Side-chain preferences of a minibinder against a Mycobacteroides abscessus DUF4352 protein

Target, the DUF4352 domain-containing protein (possibly one domain of it): MIGAAGSDKSDKRTATTGPVVTAEPAAQSVGTEVRDGKFAFVVTQVERPGKTVGAANNQFMQSDAQGEWIVIHMTVTNIGKVSQSFSPSAQVLKVGDKSYESSSLAAMYLDSSHTDINPGNSIQVRVPFDVPEGAQPNKIILHDSSLSGGAAVTL

Starting binder, 78 residues: DYFDPDYYRRELRELRRRFEEAYRRAPRKEESLYEFFFINLAEVRYTLYRSESDARGLYRGLREAVEMYERRVDELNQ

The binder rests its second and third helices on a hydrophobic patch formed by target loop residues F60 and M61 and helical residues L105, M108 and Y109. Polar target residues, including N58, S104 and D116, lie around it. All structures and binding outcomes here are computed rather than measured. Each design is compared with the best one so far, which I call the working design.

1. The predicted affinity class for S53R is compromised. Binder S53, in helix 3, only grazes target S146, and with arginine the binder cannot be placed reliably. A long side chain may lack room here, though so faint a contact explains little.

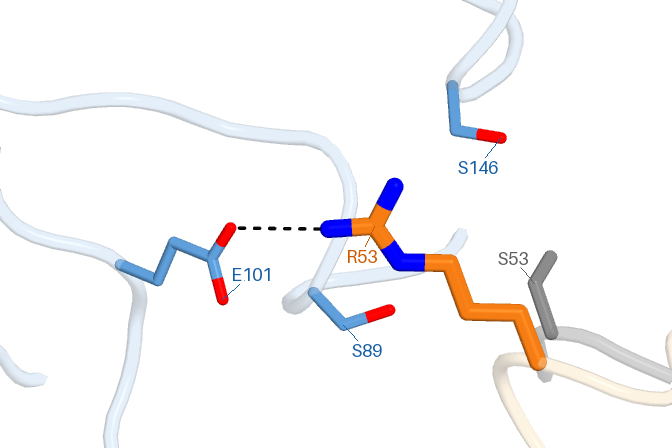
S53R near target S89, E101 and S146, with the old side chain gray, the new one orange and target residues blue. Throughout, dashed lines are the polar contacts of just the one model drawn; the description keeps to bonds found in a majority of the models.

2. Against the working design, G57S is predicted to make a better binder. The glycine, in helix 3, hydrogen-bonds to target S104 through its backbone. Serine keeps that bond and also reaches S104 with its hydroxyl, which probably accounts for the gain. G57S is carried forward.

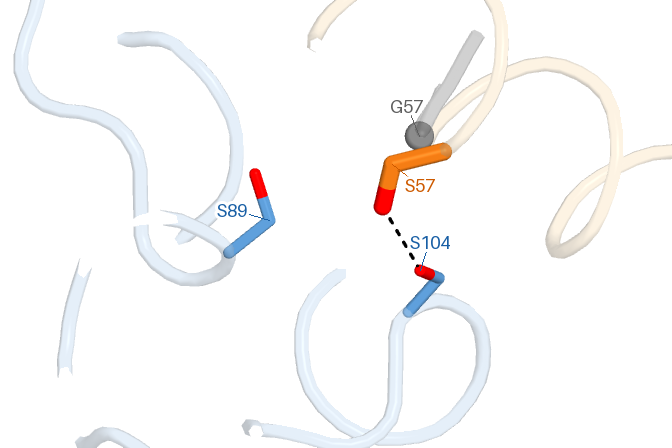
G57S beside target S89 and S104.

3. If we introduce F36L, we can expect much looser binding. From helix 2, binder F36 nestles against target M61, M108 and Y109, whereas the leucine variant yields no dependable complex. Leucine is also hydrophobic, but presumably lacks the reach and flat face to span those side chains.

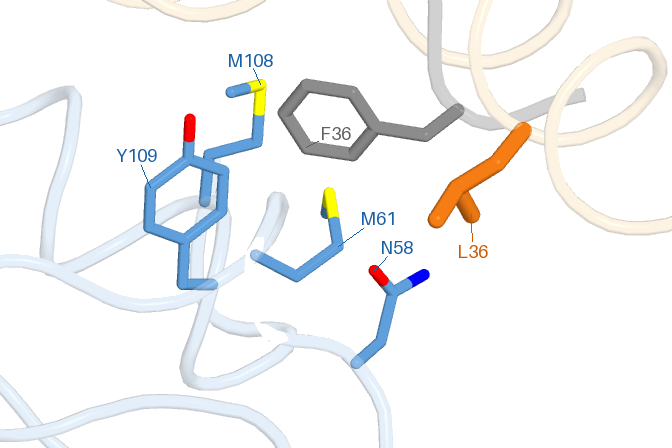
F36L among target N58, M61, M108 and Y109.

4. I39R is evaluated for its effect on binding, and the computed call is favorable. Isoleucine at this helix 2 position has no lasting contact with the target. Arginine forms a salt bridge with target D111, apparently recruiting a loop charge that isoleucine cannot use. I39R joins the working design.

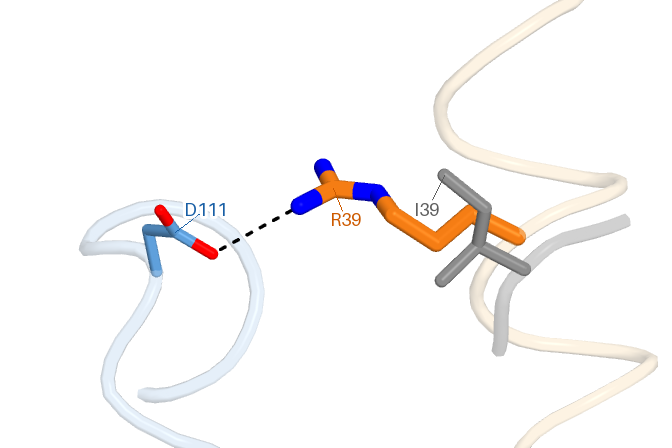
I39R and target D111.

5. For G61Q, predicted affinity is severely compromised. Binder G61, in helix 3, lightly brushes target S104, L105 and M108, and glutamine leaves the binding mode uncertain. The helix likely passes too close to the target to fit a side chain this large.

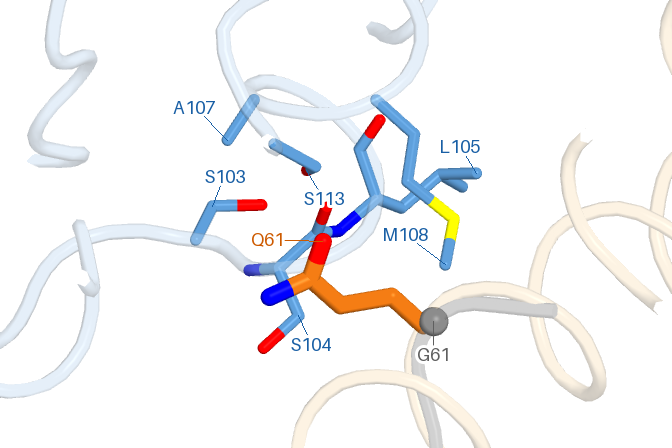
G61Q laid onto the earlier design's pose, with target S103, S104, L105, A107, M108 and S113.

6. A65K is predicted to leave us with a poorer binder. The helix 3 alanine just reaches target L105 and Y109, while lysine lies against target F60 and Y109 and hydrogen-bonds to the backbone of Q59 and Q62. The binder shifts, gaining contacts through E30 and E43 but losing others, including F36 on target M108. The new contacts seem not to repay that displacement.

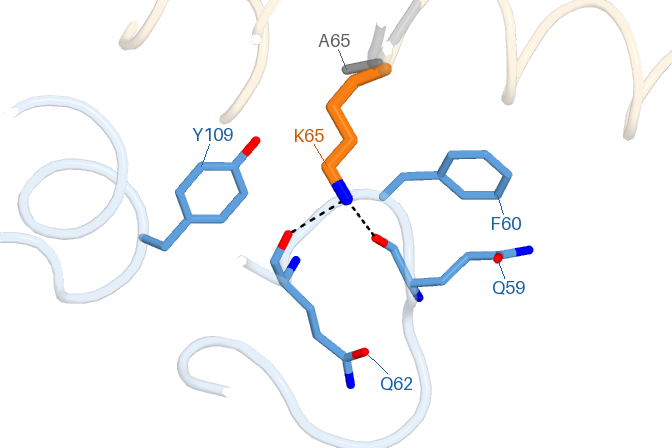
A65K with target Q59, F60, Q62 and Y109, the old binder laid onto the new pose.

7. With E64P, the expectation is much looser binding. Binder E64 leans on target L105, proline makes no persistent contact, and the backbone bond from binder S57 to target S104 is among the other losses. Proline lacks the amide hydrogen a helix needs, so it may distort helix 3.

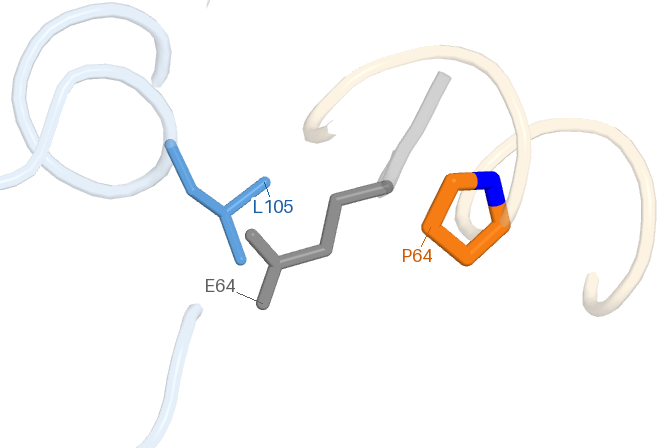
E64P next to target L105.

8. The computed verdict on F36Y+R60M is strongly unfavorable. Binder F36 sits in the hydrophobic patch, while binder R60, in helix 3, now only skims target S104. The variant has no trustworthy docked structure. Burying a tyrosine hydroxyl could be costly, but the two substitutions are not tested separately.

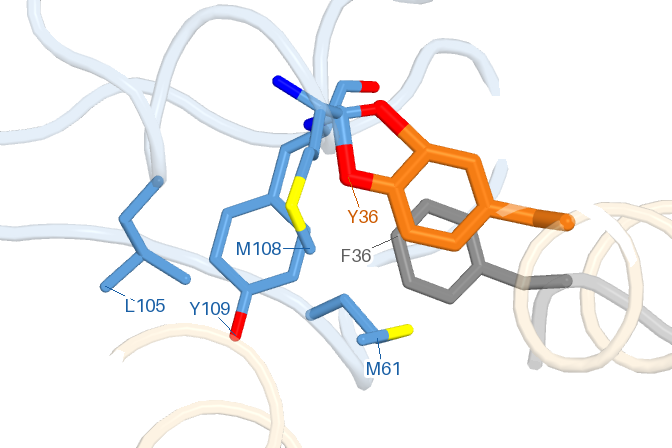
F36Y among target M61, L105, M108 and Y109.

9. E64I falls in the severely compromised class for predicted affinity. Where glutamate rests on target L105, isoleucine gives no reliable placement, although a leucine looks like a natural partner. The contacts do not explain this. Glutamate may be preferred to both isoleucine and proline because it suits a partly exposed helix.

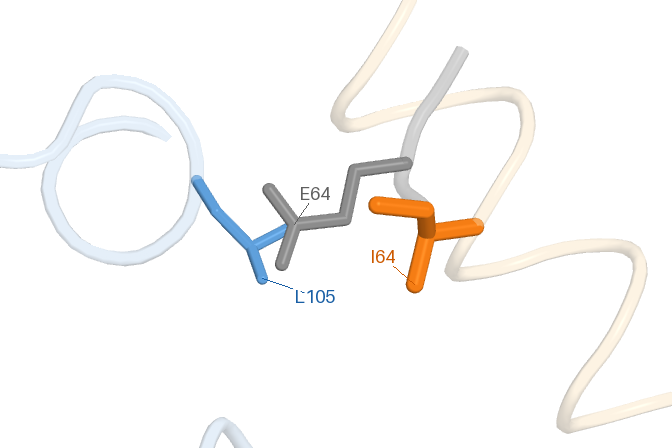
E64I next to target L105.

10. Relative to the working design, E30D+S32E is predicted to give a better binder. Binder loop residue 30 trades packing on target F60 for a hydrogen bond to target N58. Residue 32, early in helix 2, keeps its bond to N58, and the longer glutamate also reaches target M61. Either change could be responsible, and both are kept.

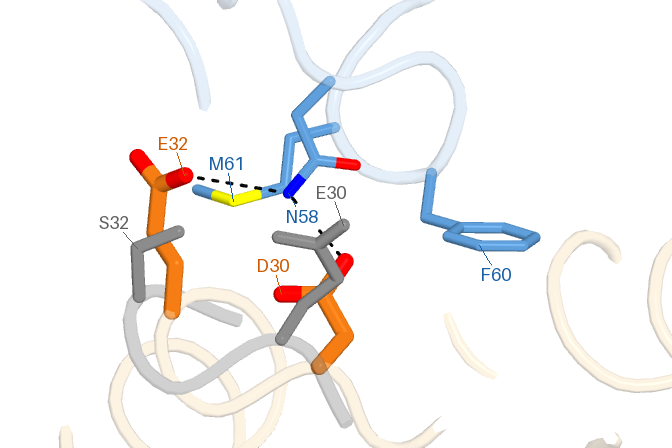
E30D+S32E with target N58, F60 and M61.

11. If we introduce R50E, modelled binding holds about steady. The binder's loop arginine forms a salt bridge with target D116. Glutamate puts a like charge near D116 but hydrogen-bonds to target S85. Perhaps that bond compensates, or the bridge is worth little. The working design retains R50.

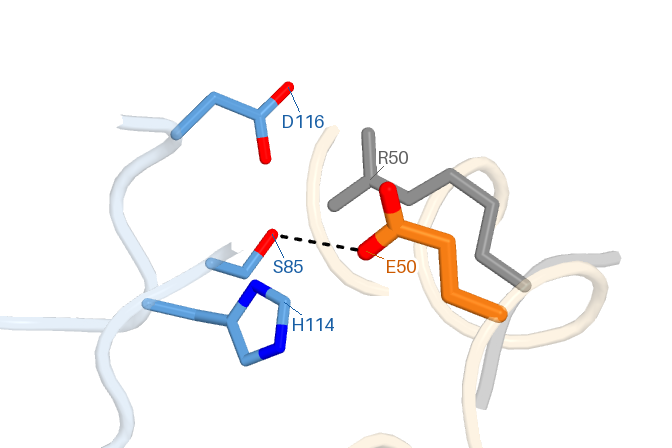
R50E near target S85, H114 and D116.

12. For N40L+S57E+R72Y, the predicted effect on binding is favorable. In helix 2, leucine replaces a polar amide against target M108, a better chemical match. Binder E57 hydrogen-bonds to target S103 and the S104 backbone and lies along S103 and L105, where serine bonded only to S104. In helix 3, Y72 stays on target F60 without arginine's bond to the target Q59 backbone. The pose moves too, bringing binder E43 onto target M108 and S113. No single substitution can be credited, and all three go forward.

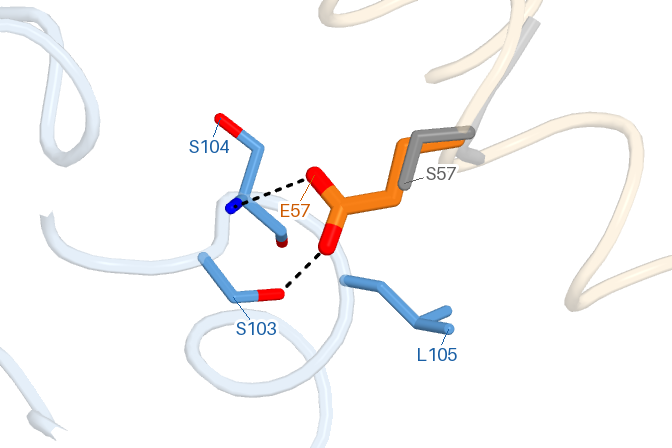
S57E with target S103, S104 and L105, the old binder laid onto the new pose.

13. The predicted affinity class for Y23F+R28E+V44T is essentially unaltered. These binder positions, in helix 1, a loop and helix 2, have no consistent target contact before or after. Elsewhere, binder E57 gains hydrogen bonds, while the R39 salt bridge and hydrogen bonds from binder E43 and Y46 drop out, suggesting some give in the polar contacts. The substitutions are not kept.

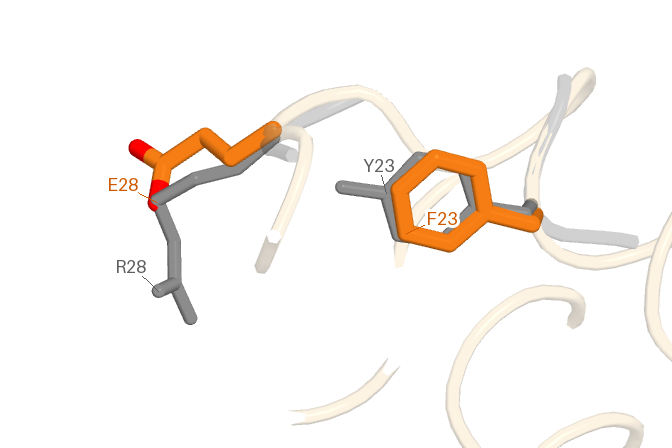
Y23F+R28E, with no target residue close enough to draw.

14. L33N is predicted to leave the binder about as good as the working design. Both side chains touch target F60 from helix 2. Asparagine adds a hydrogen bond to target N58 as binder D30 loses its own, which looks like an even trade. L33 stays.

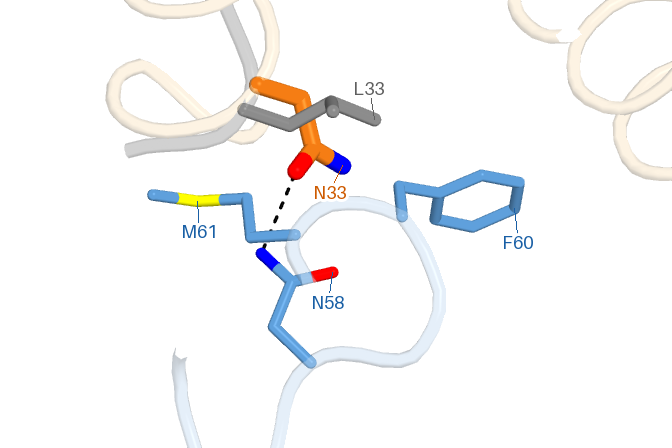
L33N with target N58, F60 and M61.

15. Introduce Y46Q, and modelled binding becomes much looser. The helix 2 tyrosine lies against target H114 and hydrogen-bonds to target S85 and D116. Glutamine holds none of these, and binder F36 also loses target M108. The position seems to need a ring that both packs and carries a polar group far enough out.

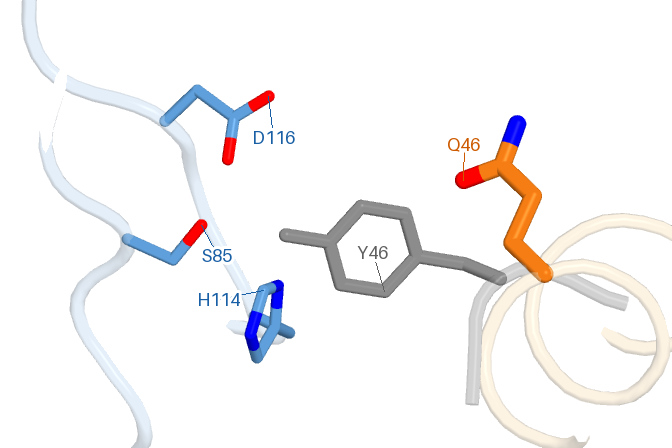
Y46Q with target S85, H114 and D116.

16. On E57F, the computed call is strongly unfavorable. Glutamate's contacts with target S103, S104 and L105 vanish, and phenylalanine finds no stable replacement. Polar contacts from binder R39, E43 and Y46 also go, but design 13 tolerates those losses, so the likelier cause is a bulky ring unable to hydrogen-bond here.

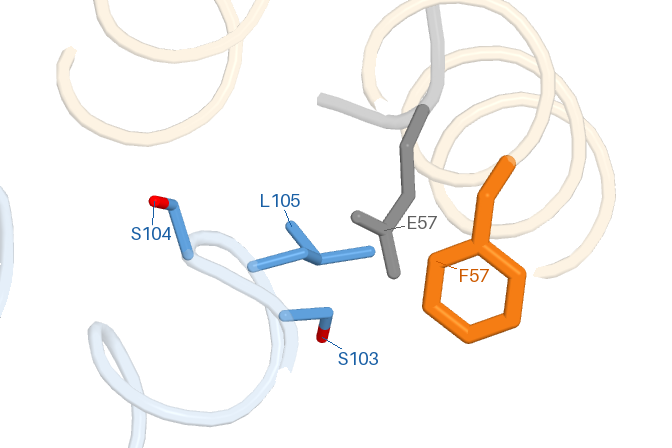
E57F beside target S103, S104 and L105.

17. Predicted affinity for E43F is severely compromised. From helix 2, glutamate fits against target M108, S113 and H114 and hydrogen-bonds to both the backbone and side chain of H114. Phenylalanine keeps only M108, and binder E57 loses part of its hold on target S103 and S104. Hydrophobic bulk appears unable to replace those polar interactions.

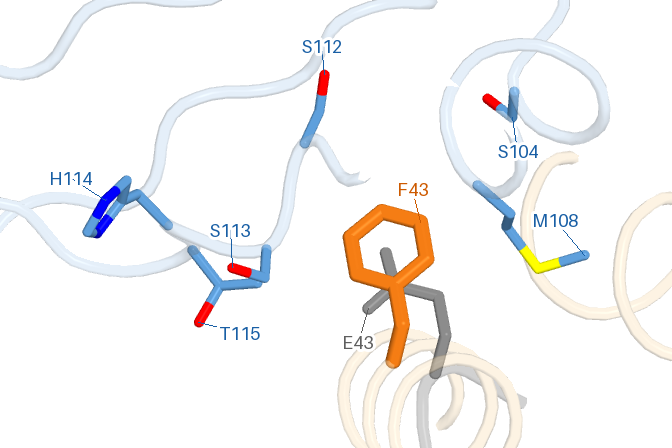
E43F with target S104, M108, S112, S113, H114 and T115.

The best overall is design 12, which carries E30D+S32E+I39R+N40L+G57E+R72Y relative to the start. It is predicted to bind far better than the starting binder, with a confidently modelled interface.

Final sequence: DYFDPDYYRRELRELRRRFEEAYRRAPRKDEELYEFFFRLLAEVRYTLYRSESDARELYRGLREAVEMYERYVDELNQ

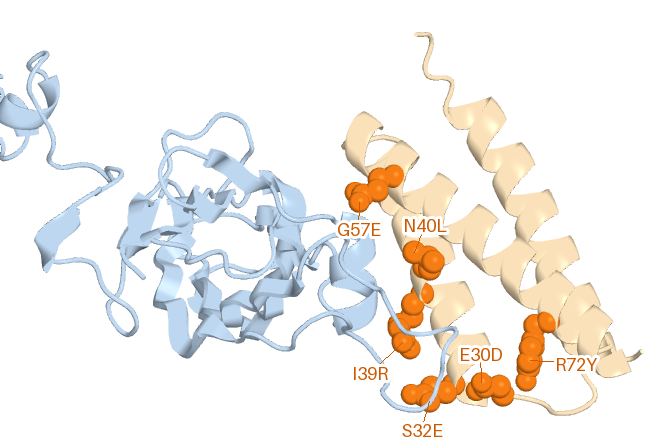
The whole final complex, target pale blue and binder pale orange, with side chains that differ from the start as orange spheres.

For this target, the predictions favor a hydrophobic center: phenylalanine at binder position 36 against target M61, M108 and Y109. In the best design, binder L40 also meets M108, and binder L33, M68, Y69 and Y72 gather around target F60, though their individual contributions are not established.

Around that center they favor polar side chains with the right reach: binder E43 and Y46 at target H114 and its neighbors, R39 toward target D111, and a hydrogen-bonding residue at 57, serine or glutamate, by target S104. Binder D30 and E32 are favored as a pair near target N58 and M61. Binder D54 bonds to target S89, S104 and H114 but is never varied. Positions 33 and 50 tolerate the substitutions tried, as do 23, 28 and 44 together.

The predictions argue against long side chains at binder positions 53, 61 and 65, leucine at 36, glutamine at 46, proline or isoleucine at 64, and phenylalanine in place of the hydrogen-bonding glutamates at 43 and 57.